Interviewer: The target is a rhodanese-like domain-containing protein from a Saprospiraceae bacterium: MFVRTFFYFLMAISLAFGFTQCSGQSKPVNVTELLAKKPGILIDVRTNDEWNSGHRPEALHYDWNSGDFQRATLKLDKSKTYYLYCAAGVRAGKAADYMKSMGFKNVVNLGGYSDLR

The starting design is a 94-residue minibinder: EEIILPFTEEEIEEFMEDQMEQYPEDDEEVKKTYEALAKDDDGELFYMKVVIIKDSDSGLLTVTLQIYDENGDELLTALLLPNLNDGEKEFYIN

Co-folded model of the target and the binder:
């Protein structure tokens, strides 16, 4: 009774989540072209291990999970444009919301490192 | 000319620590923004913006405070972070 109801609930959640993940893939971002058209500061908000495994050469590195990113925003120019990326886009989204809440004028979530070219 | 804030740096840190302590360990994610008006001893008005975020993935709970004058110019930004490596909280004021 409860087991069958719980099972259907979990299946529905899993299917919706998986389907959303597949259909939610964003278009790849050409970073070189983007920066040429709309100059800005590229920031990688991933961990040190992720950064050391490969990163954009144009990027500054401020880890969101450690608080390095939050500390860095105290010194950043709020009027400039910032482009954020992480592994899958989730941390970059949180970091972008944080910057916007702090009064940064132009902040763009570029999504995940694997989506950048 | 000197601007007198409604709080000392020690009072700001204590306030932000109190904000951080209001969130139970079992909260998965917190996003709270609120604004308050404050007066100094001379009756000058200051605008305060408090942002509280708990990141569900890292467990990092942060508190930020921005103080503005009556014209909307930012006077001060403060940040309270836990030090995840040794458990001490870090307080920054700019």
């Amino acid at each position: 009774m409860f087991v069958r109801t719980f099972f259907y609930f979990l299946m529905a959640i899993s299917l919706a989540f998986g389907f959303t993940q597949c259909s939610g893939q964003s278009k790849p971002v050409n970073v070189t072209e983007l920066l040429a058209k709309k100059p800005g500061i590229l920031i990688d908000v991933r961990t040190n291990d992720e950064w050391n495994s490969g990163h954009r050469p144009e990027a500054l590195h401020y880890d969101w999970n450690s608080g390095d990113f939050q500390r860095a925003t105290l010194k950043l120019d709020k009027s400039k444009t910032y482009y954020l990326y992480c592994a899958a886009g989730v941390r970059a989204g949180k970091a972008a919301d944080y910057m916007k809440s702090m009064g940064f004028k132009n902040v763009v979530n570029l999504g995940g490192y694997s989506d950048l070219r | 000319e000197e601007i007198i804030l409604p709080f000392t740096e020690e009072e700001i840190e204590e306030f932000m620590e109190d904000q951080m302590e209001q969130y139970p360990e079992d909260d998965e994610e917190v996003k709270k923004t609120y604004e308050a008006l404050a007066k100094d001893d001379d009756g000058e008005l200051f605008y305060m913006k408090v942002v509280i975020i708990k990141d569900s993935d890292s467990g990092l709970l942060t508190v930020t405070l921005q103080i503005y004058d009556e014209n909307g110019d930012e006077l001060l930004t403060a940040l309270l972070l836990p030090n995840l490596n040794d458990g001490e909280k870090e307080f920054y004021i700019n």

Where do they meet?

Designer: The binder's strands lie against a largely helical patch of the target. It offers Trp64, Leu74, Tyr98 and Met102 for nonpolar contact, along with positively charged Arg71, Lys78 and Lys94. All the structures and outcomes here come from a predictive model, and real binding may differ.

Interviewer: The first round changes the binder by T64A+T77V. How well does it bind afterwards?

Designer: Far less well, the prediction says. In strand 3, Thr64 rests against the target's Tyr98 and Met102, while Thr77 in strand 4 meets its Leu74. Alanine shortens one side chain and valine removes the other's hydroxyl. The variant has no reliable placement, and I can't apportion the blame.

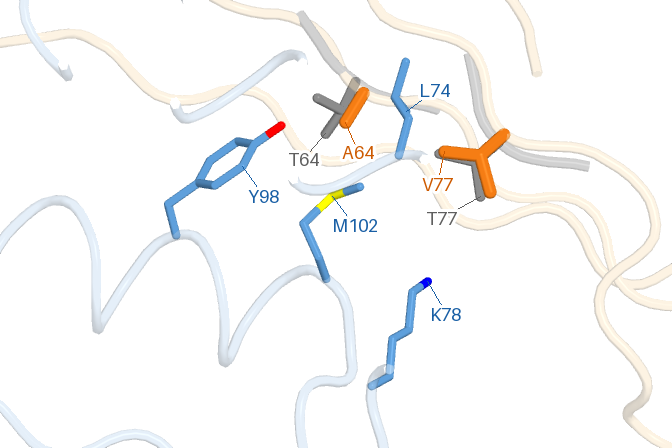
T64A+T77V near Leu74, Tyr98 and Met102, with old side chains gray, new ones orange and target residues blue. Throughout, dashed lines are the polar contacts of just the one model drawn; the text counts only contacts that most of the models share.

Interviewer: Would I53V+S58A be a gain or a loss?

Designer: A large predicted loss. The binder's Ile53, in strand 2, touches the target's Tyr98, and its loop residue Ser58 touches Asn65. Both replacements trim a contacting side chain, which may be why no convincing complex emerges.

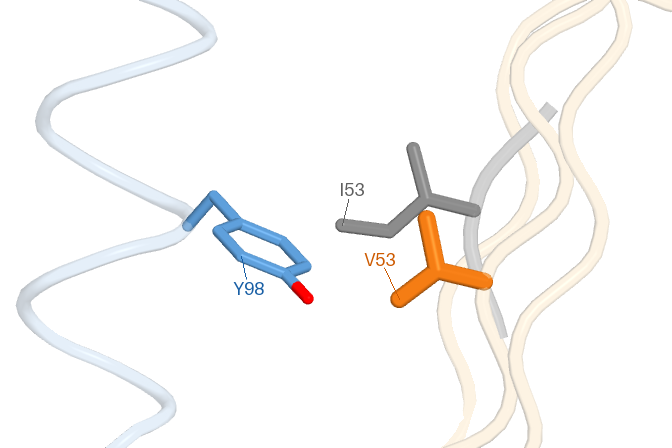
I53V overlaid on the earlier pose beside the target's Tyr98.

Interviewer: What affinity change is expected for Y34L+V51I+T62S?

Designer: A steep decrease, with the binder's position left uncertain. Its Val51 only grazes the target's Ser101, and Tyr34 and Thr62 have no lasting partner there, so the contacts don't explain this.

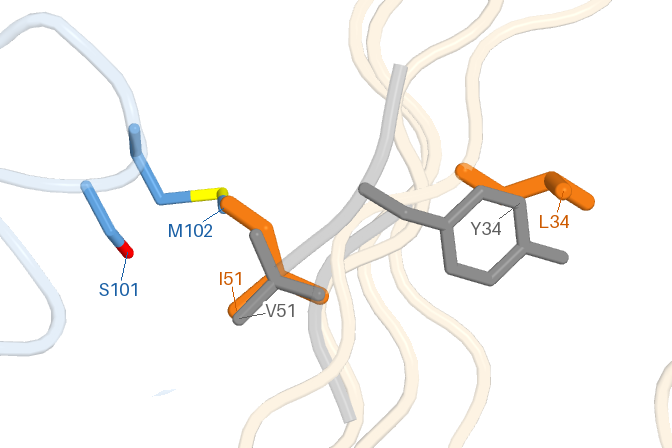
Y34L and V51I overlaid on the earlier pose near the target's Ser101 and Met102.

Interviewer: Could K31S give a tighter hold?

Designer: No, a much looser one is predicted. Lys31, in binder strand 1, forms a salt bridge with the target's Asp97. Serine makes no stable contact and the binder shifts, though that doesn't establish the lost bridge as the cause.

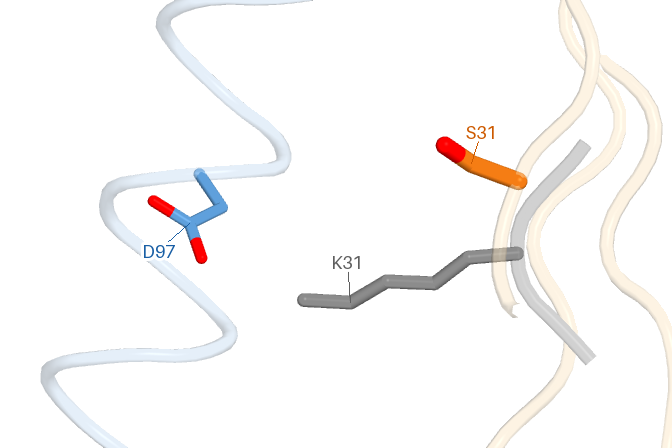
K31S beside the target's Asp97.

Interviewer: How does the binder fare after D55Y?

Designer: It is predicted to bind less well. Asp55, in strand 2, hydrogen-bonds to the target's Trp64 and pairs with its Lys94. Tyrosine merely leans on both, the pose moves, and the binder's Ile53 loses Tyr98. A small carboxylate seems to suit this spot better than a bulky ring.

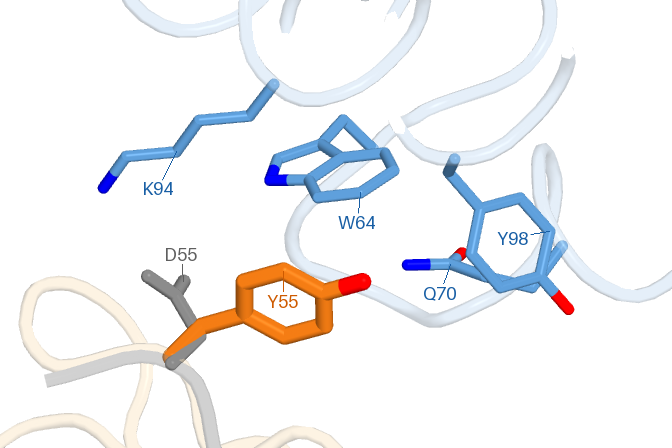
D55Y in the new pose among the target's Trp64, Lys94 and Tyr98.

Interviewer: Is K31H+L79W+Y92L a gain or a loss?

Designer: A heavy loss in the prediction, with no trustworthy pose. Besides replacing the lysine that reaches the target's Asp97, it enlarges Leu79, which nestles against Gln70, Arg71 and Leu74, and shrinks Tyr92, which covers those last two. Tryptophan may crowd the site, but its effect isn't isolated.

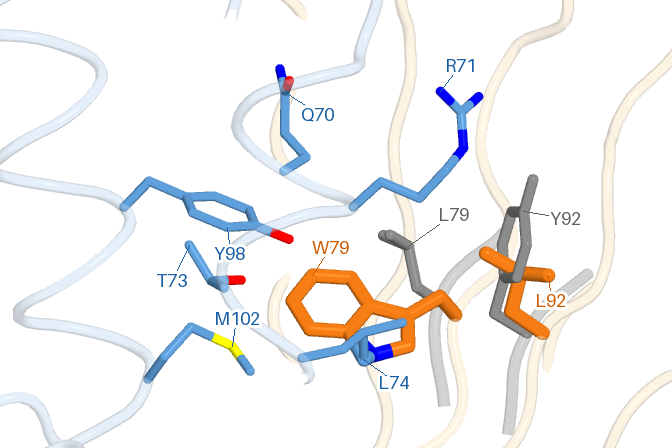
L79W and Y92L near the target's Gln70, Arg71 and Leu74.

Interviewer: What should L79D do to affinity?

Designer: Lower it sharply, according to the model, which can't settle on a complex. The target's nearby Arg71 might seem to invite an acid, but this strand 4 leucine also covers Leu74. I infer that the position needs a fitting nonpolar side chain, and that burying a charge there is costly.

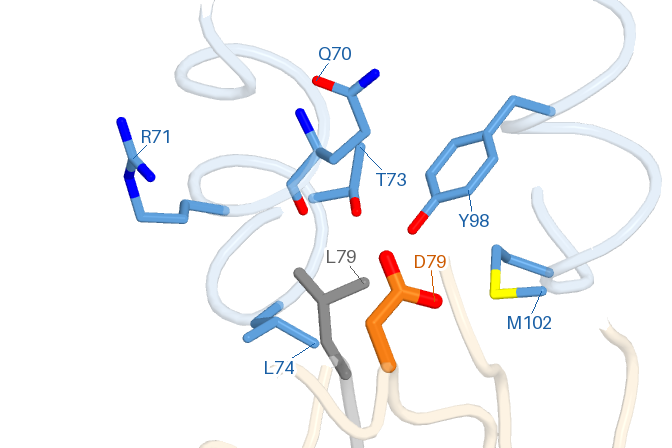
L79D overlaid on the earlier pose near the target's Gln70, Arg71 and Leu74.

Interviewer: Might E90F tighten the hold?

Designer: No, it is expected to loosen it greatly. Glu90, in binder strand 5, makes a salt bridge with the target's Arg71. Phenylalanine cannot offer that charge, which plausibly explains why no dependable binding mode appears.

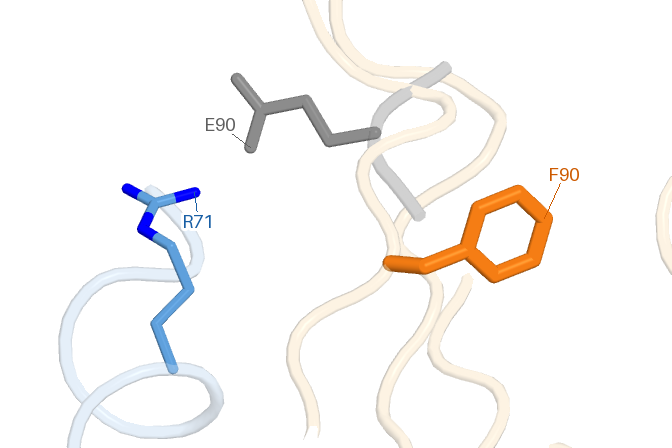
E90F overlaid on the earlier pose beside the target's Arg71.

Interviewer: After D73K+L84H, how well does it bind?

Designer: It is expected to do better, and this becomes the baseline. Neither loop position had a regular target contact. Lys73 still has none, but His84 lies against the target's Ser66 and hydrogen-bonds to its backbone. The binder's Phe15 and Asn94 also settle against Phe9 and Leu74 respectively, while its Leu81 leaves Arg71. Either replacement could be responsible.

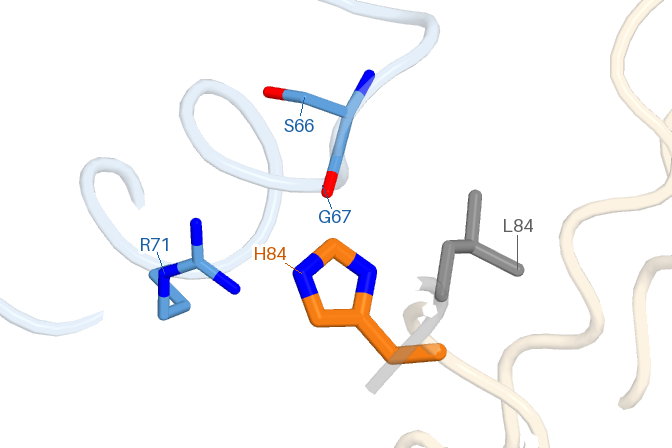
L84H in the new pose near the target's Ser66, Gly67 and Arg71.

Interviewer: Would P6E+Y34M+L37M help or hurt?

Designer: It is predicted to hurt badly, leaving the docking unresolved. The binder's Tyr34 and Leu37 only brush the target's Phe9 and Tyr8, and Pro6 has no consistent contact. Such marginal contacts explain little, though the replacements might disturb the binder's own fold.

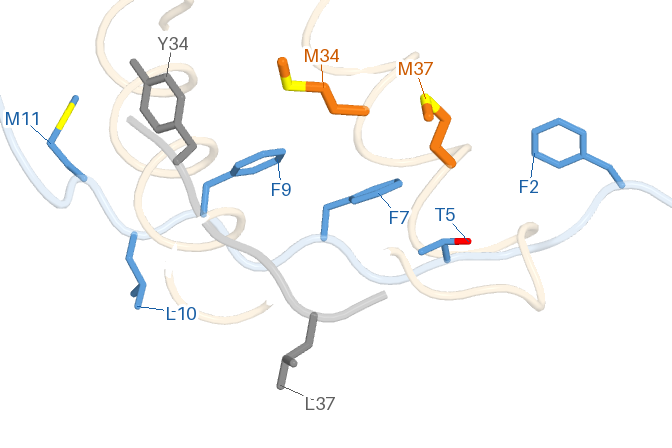
Y34M and L37M overlaid on the earlier pose near the target's Phe7, Phe9 and Leu10.

Interviewer: What change do you expect from P6R+F15I+K39A?

Designer: A decrease in predicted affinity. Phe15, in the binder's first helix, sits against the target's Phe7 and Phe9, and Lys39 skims its Thr5. None of the new residues keeps a target contact, and the pose shifts. Losing the aromatic ring may matter, but it isn't tested alone.

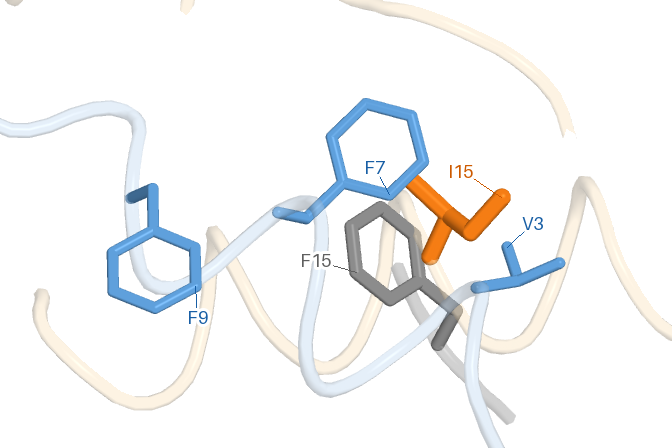
F15I near the target's Val3, Phe7 and Phe9.

Interviewer: Could H84Q strengthen the grip?

Designer: No, the modelled grip stays similar, so the baseline keeps histidine. Glutamine gives up the contact and hydrogen bond with the target's Ser66, and the binder's Phe15 and Ala36 come away from Phe9. Those interactions therefore look dispensable, which cautions against crediting the earlier gain to that hydrogen bond.

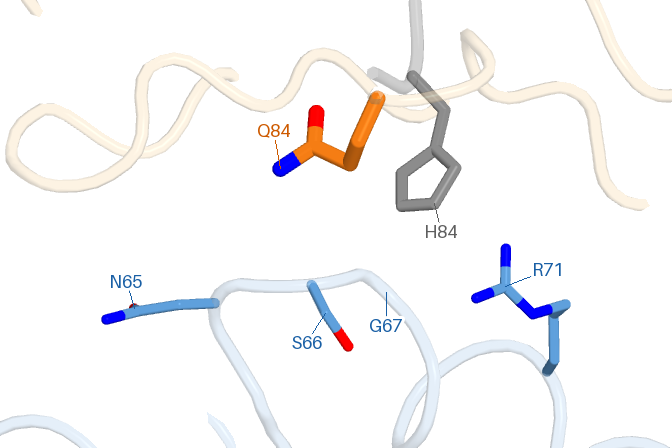
H84Q near the target's Asn65, Ser66 and Gly67.

Interviewer: How well does it bind with V51I+T77V+Y92V?

Designer: Better than before in the prediction, and all three enter the baseline. Where valine hardly reached the target's Ser101, the longer Ile51 in strand 2 meets Tyr98, Ser101 and Met102. Val77 and Val92 both stay on Leu74, although position 92 loses Arg71. The binder's Thr64 trades close packing with Tyr98 for a hydrogen bond.

Fuller nonpolar coverage is a plausible reason, without singling out one replacement. Notice that V51I and T77V each appeared in a losing combination, so a group's result doesn't condemn every member.

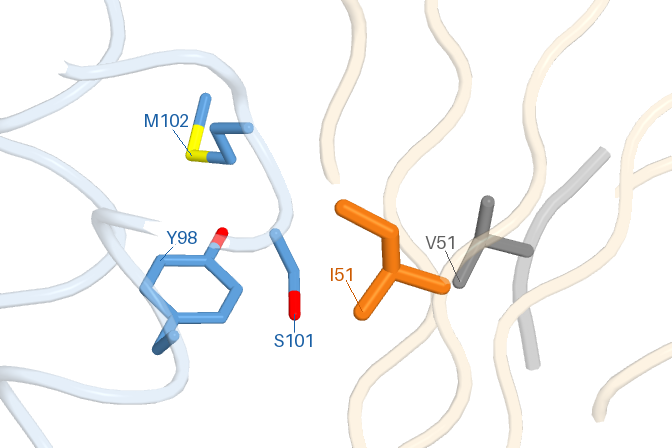
V51I beside the target's Tyr98, Ser101 and Met102.

Interviewer: Gain or loss for D18E+T62S?

Designer: A computed loss. Both replacements are conservative, and neither binder position holds a target contact before or after, so the interface offers no explanation. T62S has now been in two losing combinations, but never on its own.

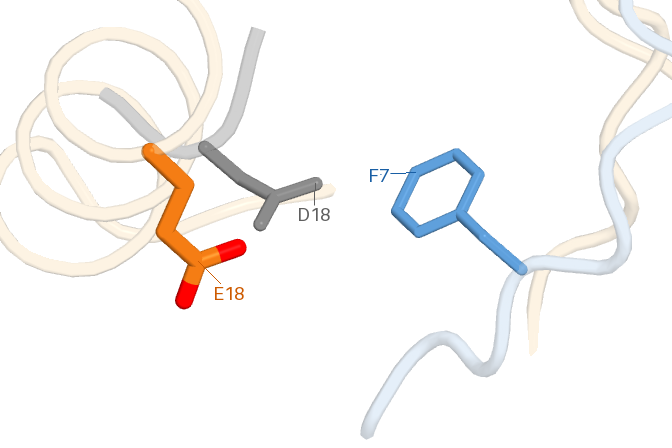
D18E near the target's Phe7.

Interviewer: What is the expected affinity change for K31N?

Designer: An increase, and Asn31 joins the baseline. The salt bridge to the target's Asp97 disappears with no direct substitute. Elsewhere, the binder's Thr64 closes up against Tyr98 again and its Leu81 reaches Gly67, so the benefit may be indirect. Serine also gave up that bridge and fared very poorly, though in an earlier background. The bridge alone can't account for both results.

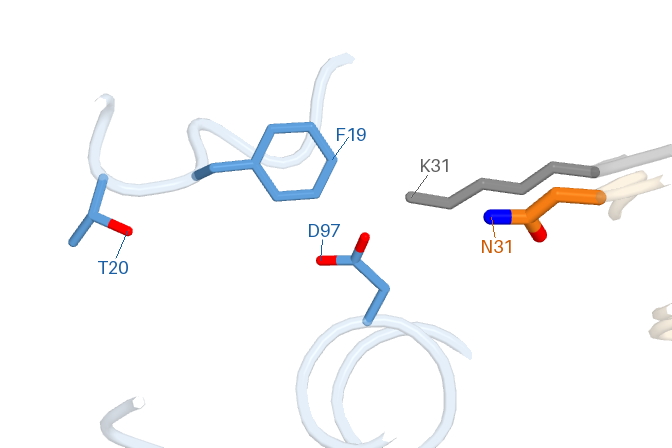
K31N near the target's Phe19, Thr20 and Asp97.

Interviewer: Could E90R give a firmer hold?

Designer: No, a weaker one is predicted. Reversing the charge removes both the salt bridge and the close contact with the target's Arg71. The binder's Glu88 takes over the pairing and its Lys89 adds a backbone hydrogen bond, but Glu88 also comes near the target's like-charged Asp68. Together with the phenylalanine result, this argues for an acid at position 90.

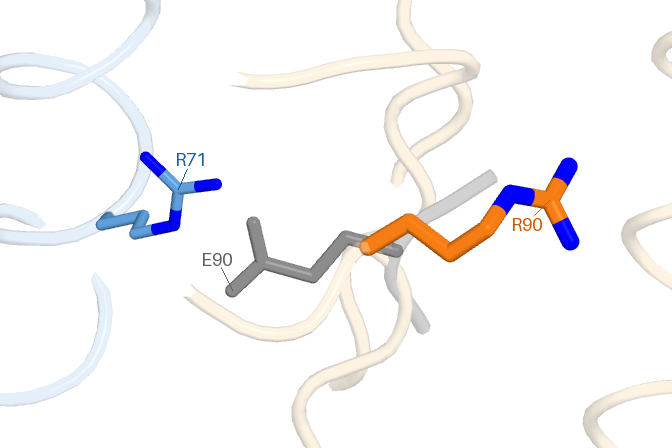
E90R beside the target's Arg71.

Interviewer: How does binding look after E35A?

Designer: It is expected to be weaker. Neither side chain at this strand 1 position engages the target consistently. The binder's Phe7 and Met48 pick up the target's Phe7, while Leu81 leaves Gly67 and Glu90 sits less snugly against Arg71. Contacts at the main site may be worth more, but the link to the replacement is unclear.

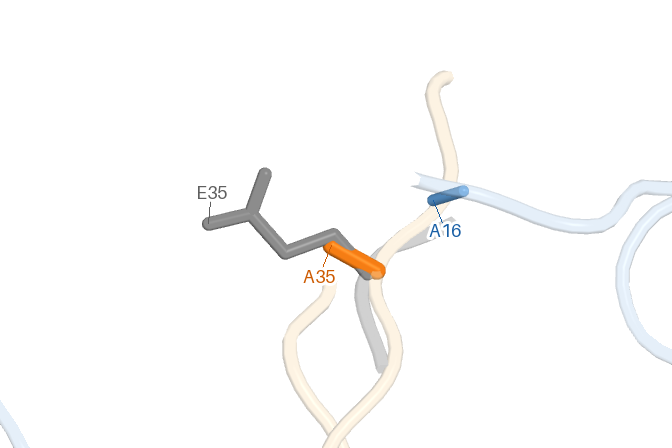
E35A in the new pose near the target's Ala16.

Interviewer: Would T33E+E90R be a gain or a loss?

Designer: A large loss, as modelled. Glu33, in strand 1, hydrogen-bonds to the target's Ser101, which threonine only skirted. Arg90 again loses Arg71, and the binder shifts. E90R alone was less damaging on this same baseline, so T33E appears to add harm despite its new bond.

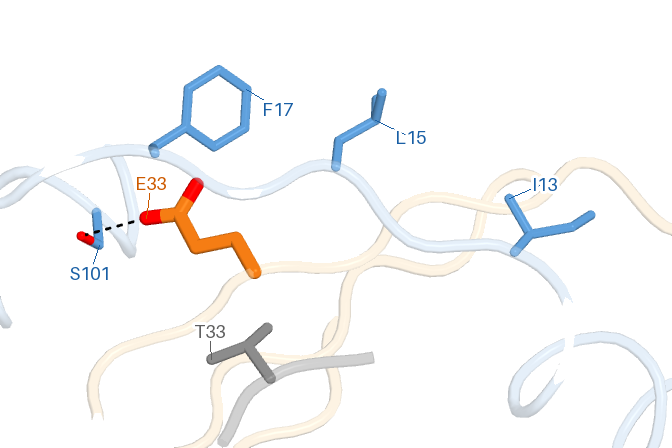
T33E near the target's Leu15, Phe17 and Ser101.

Interviewer: What should V77E do to affinity?

Designer: Decrease it, the model says. Glutamate gains a salt bridge with the target's Lys78 but abandons Leu74. The binder's Asn94 moves against that leucine, while its Thr64 draws back from Tyr98. An exposed charge pair apparently doesn't repay the loss of a compact side chain on Leu74.

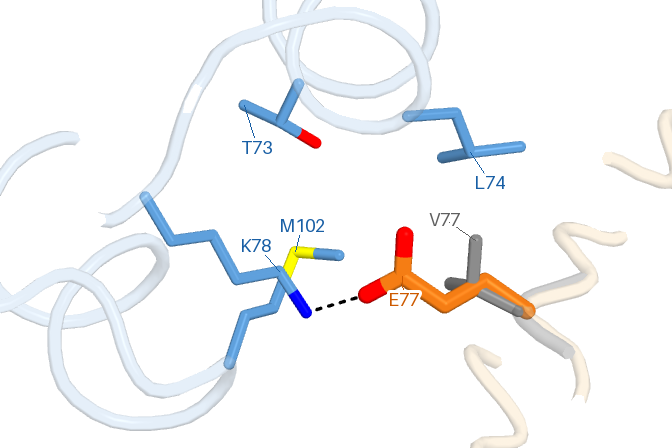
V77E near the target's Leu74, Lys78 and Met102.

Interviewer: Which design comes out best overall?

Designer: The one carrying K31N+V51I+D73K+T77V+L84H+Y92V. It is predicted to bind far better than the start, with a confidently modelled interface.

Its sequence is: EEIILPFTEEEIEEFMEDQMEQYPEDDEEVNKTYEALAKDDDGELFYMKVIIIKDSDSGLLTVTLQIYDENGKELLVALLLPNHNDGEKEFVIN

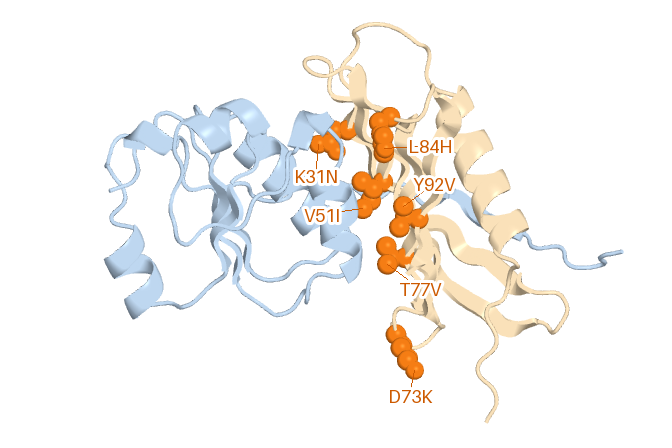
The final complex, with the target pale blue, the binder pale orange and side chains that differ from the start as orange spheres.

Interviewer: So what does this target want from a binder?

Designer: The predictions favor covering two neighboring nonpolar patches. The binder's Ile51, Ile53 and Thr64 meet the target's Tyr98, with Ile51, Thr64 and Gln66 also touching Met102. Its Val77, Leu79 and Val92 gather around Leu74. Small or medium branched side chains suit both patches, although several were only changed in groups.

Around these, the predictions favor acids facing the target's positive charges. The clearest cases are the binder's Glu90 against Arg71 and its Asp55 against Lys94 and Trp64. In the final model, its Glu29 and Asp57 also pair with Lys94, and Glu74 with Lys78. The binder's Lys49, Gln66 and Asn94 hydrogen-bond to the target's backbone. Asparagine is favored at position 31 without a direct contact, and His84 is not among the final interface residues.

The predictions discourage acids at binder positions 77 and 79, a bulky ring at 55, and an aromatic or positive residue at 90. They also warn against counting on a new hydrogen bond or salt bridge if it displaces existing contacts, or assuming that a residue away from the interface is free to change.